The target was the serine/threonine-protein kinase RsbW from Nocardia: MRVGGGHSAKCSGRRHPGISKQAQIRLVPVDLGSLLRVINISAEQGLRSTPVEIGVAATVSQLPIVRGLAETLVLLSDFTLDEVADIRLAVDEACSTLIAIATPGSTLRCRFTVGDDDLLVHVTGIAATEGLPDQRSFGWHVLRTLTDEVTTTQEPFDQAASGHPTIVEFRRVRGKA

The starting design was a 65-residue minibinder: MSEEEKEDEERERLLEEAIKNLEEIKKELKKQGDDSEEGRDVMQFLEFMKEALEKKMRRIRRRRR

In silico complex, binder last:
């Protein structure tokens, strides 16, 4: 019925056994040094269609790590140089947007899904106060300019996270050769 | 220099940078000393990505010679 689709439904908390089939479970420790986590690796599929997620402290000092991973994935996935540059900047803006409103000590999680036709980037942070990122800001304008779709949502206060889970998601479609 | 040569040069530079970034991440994770199966899987994945980047870089270098 709902195979895999429910996974992205703002983490509704429902279990989806078929979604986690035989993919390996990855650890996401949060610490000062930063951490790399991959939540779903399939060697048979390589990087295509398999989400790669990294969790880091929600601070500006961690942006180079997230940016580096994003650039690596995109370089490995046959995007053009112009697309690599656009995606790198879009990731930077999406992460910076969420870091700016983040609860101190919280985690920024960036999930990258490289599809046949596009890249989907899903960034989650924990906002200290209620309220979506400012969609009239210059940074948001950059996101809309560099991507084919960008959205943001916020969930109610989450006691375990001590804040409001806030999502910025964008999609970039591959250009034709 | 042609546009193709400029693109290859820039792509090679980005690949070199990405490889260095992956090595730094690997060093940091080794300092954390995570000997769990999950930690080893992450290290293996990072090595897989580095090797893939190296293959792409070698292909570009061969084309540029």
């Amino acid at each position: 019925m709902r195979v895999g689709g429910g996974h992205s439904a703002k983490c509704s908390g429902r279990r989806h056994p078929g979604i986690s089939k035989q993919a390996q479970i990855r650890l996401v420790p949060v610490d000062l040094g930063s951490l790399l986590r991959v939540i779903n690796i399939s060697a048979e599929q390589g990087l295509r269609s398999t989400p790669v997620e990294i969790g880091v402290a929600a601070t500006v000092s961690q942006l180079p790590i997230v940016r580096g991973l994003a650039e690596t994935l995109v370089l490995l996935s046959d995007f053009t140089l112009d697309e690599v540059a656009d995606i790198r900047l879009a990731v930077d803006e999406a992460c910076s947007t969420l870091i700016a409103i983040a609860t101190p000590g919280s985690t920024l999680r960036c999930r990258f899904t490289v599809g046949d036709d596009d890249l989907l980037v899903h960034v989650t942070g924990i906002a200290a106060t209620e309220g979506l990122p400012d969609q009239r800001s210059f940074g948001w304008h950059v996101l809309r300019t560099l991507t084919d779709e960008v959205t943001t949502t916020q969930e109610p206060f989450d006691q375990a996270a001590s804040g409001h889970p806030t999502i910025v998601e964008f999609r970039r479609v591959r250009g034709k050769a | 220099m042609s546009e193709e040569e400029k693109e290859d040069e820039e792509r090679e530079r980005l690949l070199e940078e990405a490889i260095k970034n992956l090595e730094e991440i690997k060093k940091e994770l080794k300092k954390q000393g995570d000997d769990s199966e999950e930690g080893r899987d992450v290290m293996q994945f990072l090595e897989f990505m580095k090797e893939a980047l190296e293959k792409k870089m070698r292909r570009i270098r061969r084309r540029r010679r």

The site centred on a target helix running through Ile65, Glu71, Thr72, Leu75 and Leu76, with mostly hydrophobic loop and strand residues nearby. The binder's first helix lay against target Leu75 and Leu81. Its second covered target Thr72 and Leu76 and reached across to Leu47 and Val52.

All structures and binding effects here are a model's informed guesses, not measurements. Each mutant was made from, and compared with, the best design so far, called the parent.

It seemed from the prediction that the Ile25Asn and Ala52Val mutant bound far less strongly than the parent. Binder Ile25 had grazed target Ile65, and Ala52 had rested against target Leu76. The mutant could not be placed reliably, so neither the polar Asn nor the bulkier Val could be singled out.

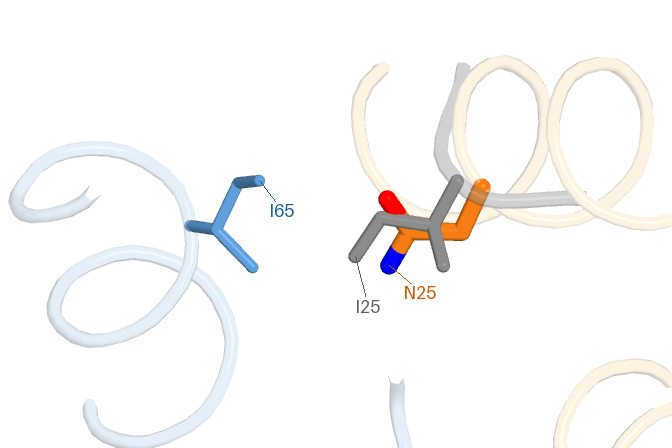
Ile25Asn overlaid on the parent's pose near target Ile65, with the old side chain gray, the new one orange and target residues blue. Only one of the repeated predictions is pictured each time, with dashes for its possible hydrogen bonds; the text goes by what most predictions agree on, which may be fewer bonds.

Gln32Asn with Met49Phe was expected to leave the complex about as stable as before. The binder shifted, and Phe49 kept methionine's contacts with target Leu69, Thr72 and Leu76 while adding Leu73. Asn32 only brushed the target. The hydrophobic patch apparently had room for a ring without rewarding it.

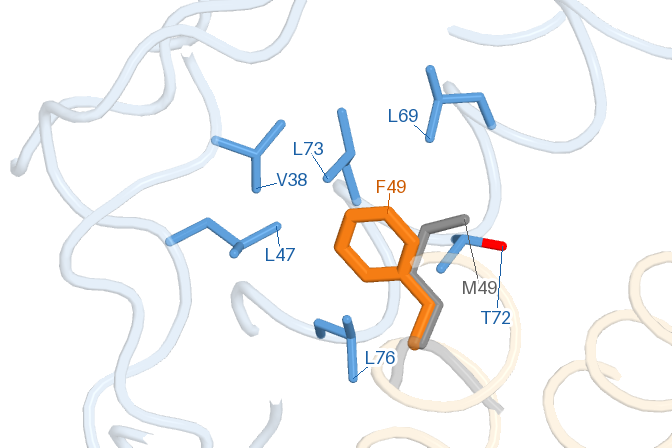
Met49Phe among target Leu69, Thr72, Leu73 and Leu76, with the parent overlaid on the new pose.

Glu10Phe with Leu46Pro was worth a look because it impaired predicted binding. Phe10 lay against target Leu81, as the glutamate had, while position 46 went from no lasting contact to skimming target Leu27. Proline lacks a backbone amide hydrogen and may have disturbed the second helix. The binder moved, and contacts gained elsewhere did not compensate.

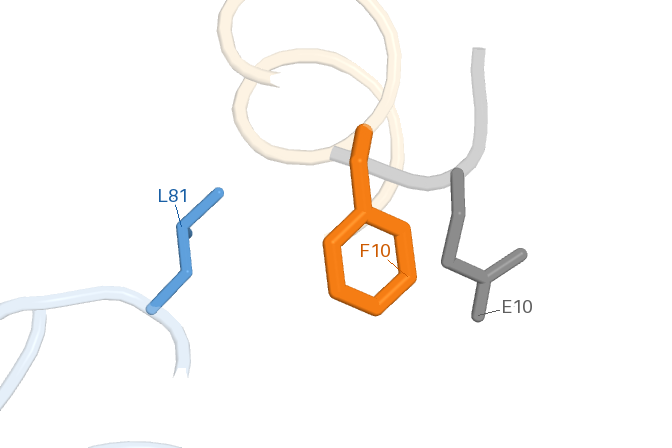
Glu10Phe beside target Leu81.

Benchmarked against the parent, the Glu7Gln and Phe48Leu mutant ranked about equally for predicted binding. Gln7 settled more fully against target Leu81, and position 48 traded a glancing touch on target Leu47 for contact with Leu36 as the binder shifted.

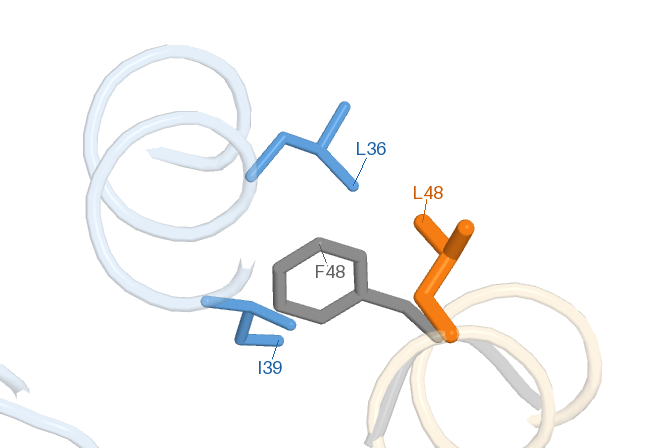
Phe48Leu near target Leu36 and Ile39, with the parent overlaid on the new pose.

The Glu28Leu and Arg64Leu mutant seemed, in the model, to bind more strongly, and it became the parent. Glu28 had made no lasting contact, whereas Leu28 met target Ile65. The binder moved, giving up the contacts of Met49 with target Leu69 and Ala52 with target Leu76. Position 64 stayed clear of the target, so the new hydrophobic pairing was the likelier cause, though it was not tested alone.

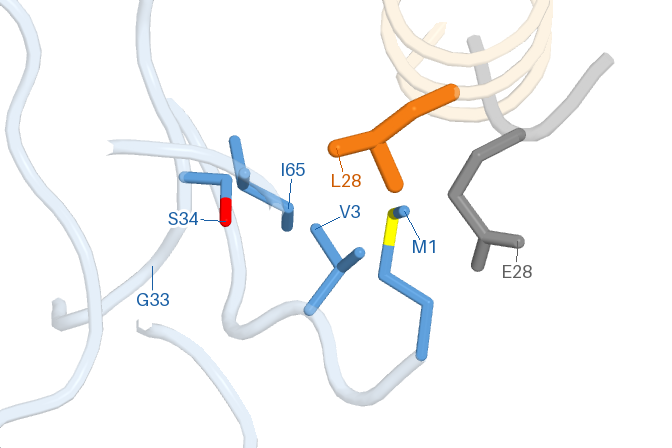
Glu28Leu with target Ile65, Gly33 and Ser34.

Glu10Tyr with Ser36His was expected to weaken the complex. Tyr10 kept the contact with target Leu81, and binder position 36 remained off the interface. The binder shifted, and Arg11 lost its hydrogen bond to the backbone of target Phe79, while Phe45 left target Leu47. Both rings tried at position 10 thus came with a loss, though each had a companion edit.

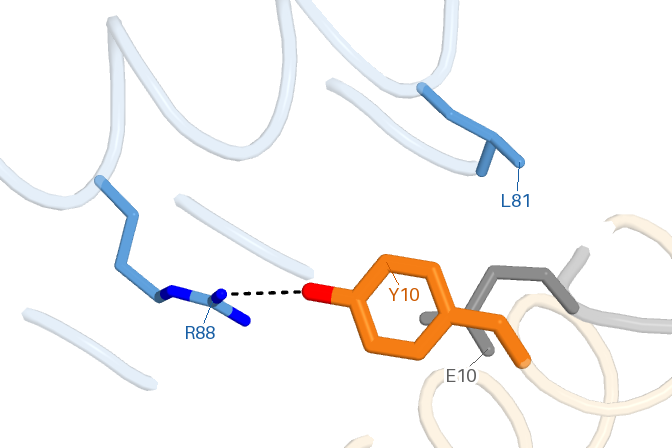
Glu10Tyr near target Leu81 and Arg88.

Ala18Glu with Asn21His deserved a look because it lowered computed binding. Ala18 had just grazed target Thr72 and Leu75. Glu18 pressed into that helix and hydrogen-bonded to Thr72, but brought its negative charge near target Glu71. Position 21 moved from target Gly68 to Pro64 as the binder shifted. Repulsion or crowding may have outweighed the hydrogen bond.

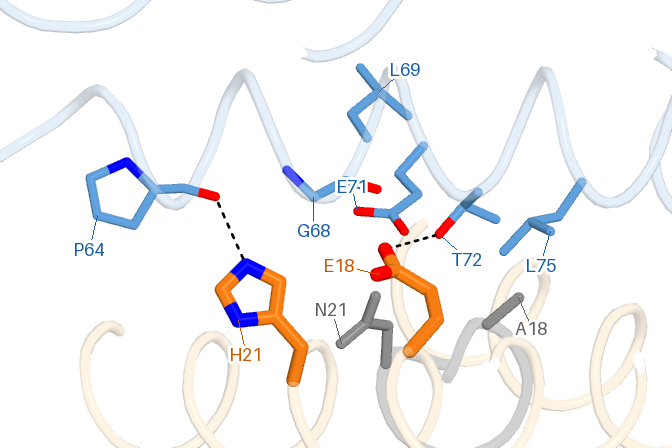
Ala18Glu and Asn21His along target Pro64, Gly68, Glu71, Thr72 and Leu75.

Against the parent, the Leu22Val and Met49Leu mutant ranked higher for predicted binding and was carried forward. Val22 kept the contact with target Thr72. Leu49 also held Thr72, exchanging target Leu47 and Leu76 for Leu73, and Ala52 regained target Leu76. More compact side chains may have let the helices sit more snugly.

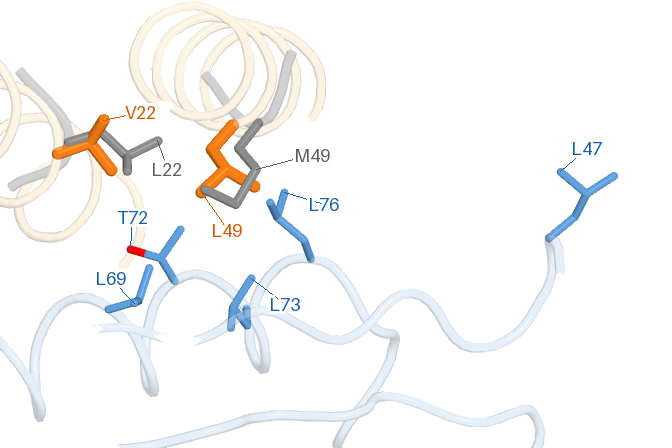
Met49Leu and Leu22Val around target Thr72, Leu73 and Leu76.

It seemed that the Val22Asn and Lys31Gln mutant bound about as strongly as the parent in the model. Asn22 let go of target Thr72, Leu49 lost target Leu73, and position 31 made no lasting contact either way. Those lost contacts were apparently dispensable.

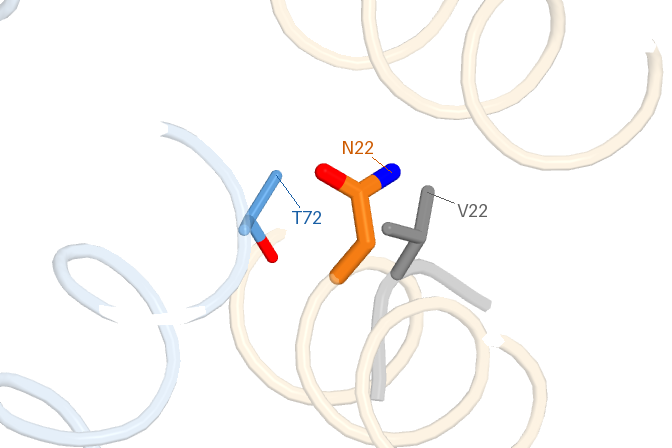
Val22Asn beside target Thr72.

Val22His with Asp34Asn was predicted to weaken the complex. His22 replaced valine's packing with a hydrogen bond to target Thr72, and Asn34, in the binder's loop, newly brushed target Ala23. Several contacts vanished, including that of Asn21 with target Gly68. Since polar Asn had been tolerated at position 22, the ring's shape was a likelier problem than its polarity.

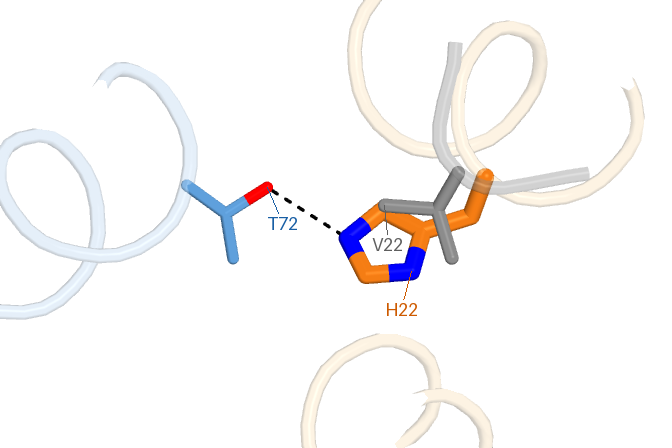
Val22His beside target Thr72, with the parent overlaid on the new pose.

Glu17Arg with Val42Ala was worth a look because it improved predicted binding, making this mutant the parent. Glu17 had sat near the like charge of target Glu71. Arg17 formed a salt bridge with it instead, although it also approached the positive target Arg88. Ala42 met target Leu36, where valine had made no lasting contact. Either edit, or both, could have helped.

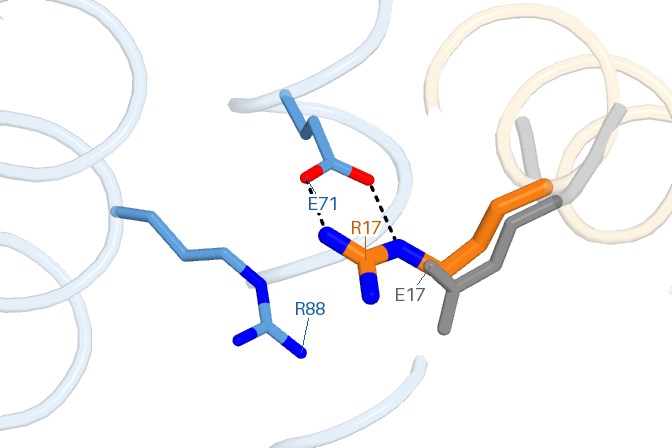
Glu17Arg with target Glu71 and Arg88.

Benchmarked against this parent, the Glu47Lys and Phe48Tyr mutant ranked about equally for computed binding. The charge reversal lay away from the interface. Tyr48 reached target Ile39 and Leu47, where phenylalanine had no stable contact, to no evident benefit.

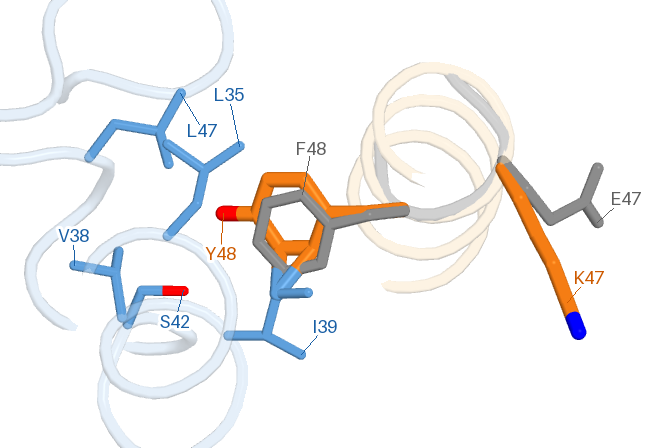
Phe48Tyr and Glu47Lys near target Ile39 and Leu47, with the parent overlaid on the new pose.

The Ile25Val and Gln32Tyr mutant seemed to bind less strongly in the prediction. Binder Ile25 had by now been seated against target Ile65, but the shorter valine only skimmed it and target Leu36. The previously free position 32 met target Leu32, and the binder moved. Thinner hydrophobic cover over Ile65 may have been the cost.

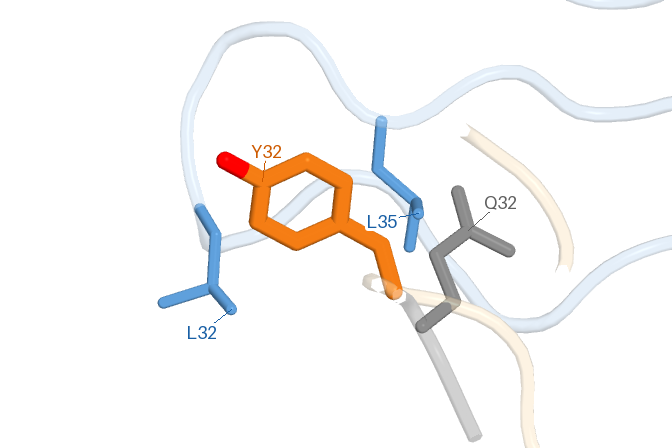
Gln32Tyr near target Leu32 and Leu35, with the parent overlaid on the new pose.

Lys31Ala with Phe48Tyr was expected to leave the complex essentially unchanged. Position 31 again stayed off the target, and Tyr48 again gained target Leu47, suggesting that this contact mattered little.

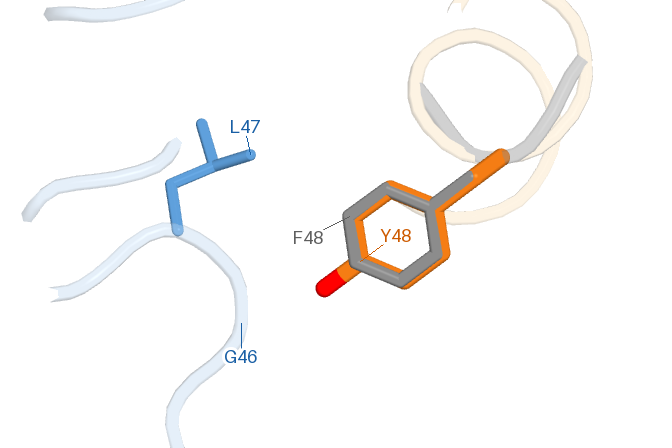
Phe48Tyr near target Gly46 and Leu47, with the parent overlaid on the new pose.

Glu7Gln with Leu28Tyr merited a look because it impaired modelled binding. Gln7 kept the contact with target Leu81, but Tyr28 abandoned target Ile65 for target Ile25. Glu7Gln had already appeared in a neutral mutant, so suspicion fell on the tyrosine.

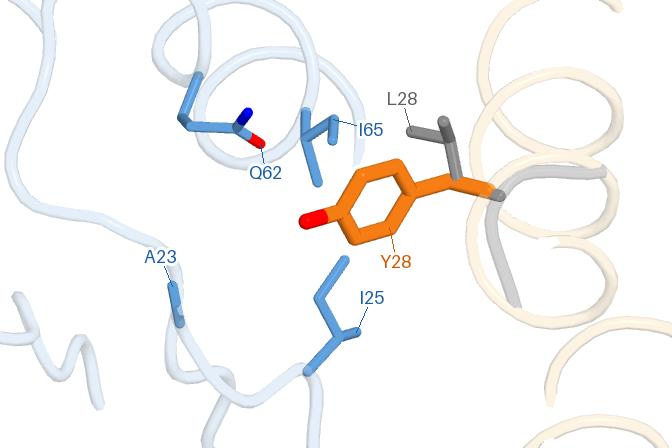
Leu28Tyr near target Ile25 and Ile65, with the parent overlaid on the new pose.

Set against the parent, the Ala18Arg and Leu53Met mutant ranked far lower for predicted binding. Met53 kept leucine's contacts with target Thr72 and Leu76. Arg18 spread beyond Thr72 to target Gly68 and formed a salt bridge with target Glu71, but Asn21 lost Gly68 and Leu28 lost target Ile65. Both charges had now fared badly at position 18, suggesting that a long side chain wedged the helices apart, though neither was tested alone.

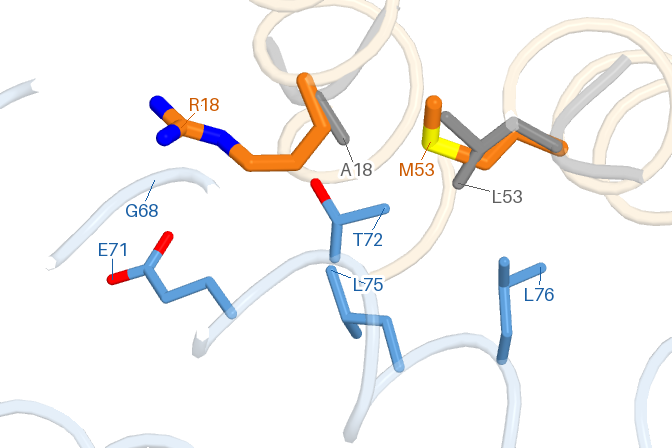
Ala18Arg and Leu53Met along target Gly68, Glu71, Thr72, Leu75 and Leu76.

It seemed from the model that the Glu38Trp and Ala42Ile mutant bound far less strongly than the parent. Trp38 reached target Val28 and Leu32, where glutamate had made no lasting contact, and position 42 swapped target Leu36 for Leu27. Ala18 lost target Thr72, so the added bulk may have loosened the central fit.

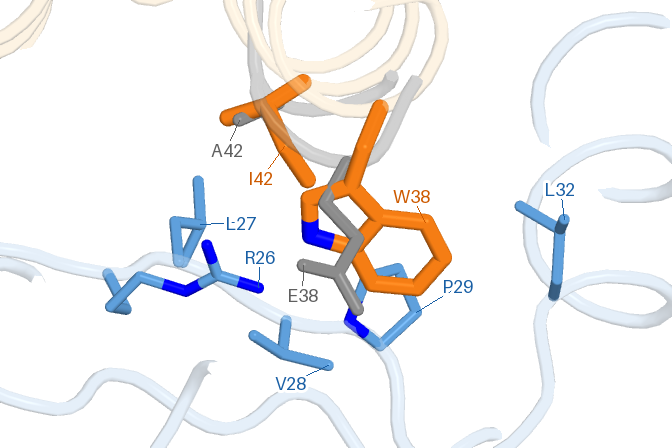
Glu38Trp and Ala42Ile near target Leu27, Val28 and Leu32.

The best design carried Glu17Arg, Leu22Val, Glu28Leu, Val42Ala, Met49Leu and Arg64Leu. Its interface was modelled with confidence, and its predicted binding was far better than that of the start: MSEEEKEDEERERLLERAIKNVEEIKKLLKKQGDDSEEGRDAMQFLEFLKEALEKKMRRIRRRLR

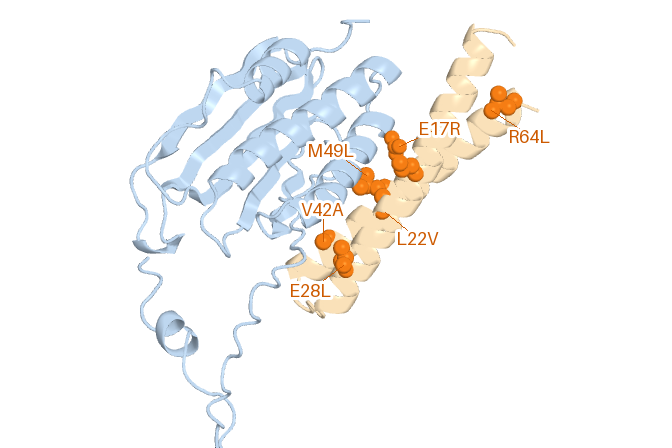
The final complex, with the target pale blue, the binder pale orange and side chains that differ from the start as orange spheres.

Although the edits always came in pairs, the predictions favored a consistent picture: a close, largely hydrophobic fit along the target helix. On the binder, that meant Ile25 and Leu28 over target Ile65, Leu49 against target Thr72 and Leu73, and Ala52 and Leu53 against target Leu76. Leu14 on target Leu75 and Phe45 on target Leu47 and Val52 persisted but were never varied. The predictions also favored alanine at positions 18 and 42, a compact residue at 22, and a positive charge at 17 facing target Glu71, while positions 31, 47 and 48 were tolerant.

They disfavored long side chains at 18, rings at 10, 22 and 28, a smaller or polar residue at 25, added bulk at 38 and 42, and proline within the second helix. A new hydrogen bond or salt bridge did not appear to pay when it disturbed the neighboring packing.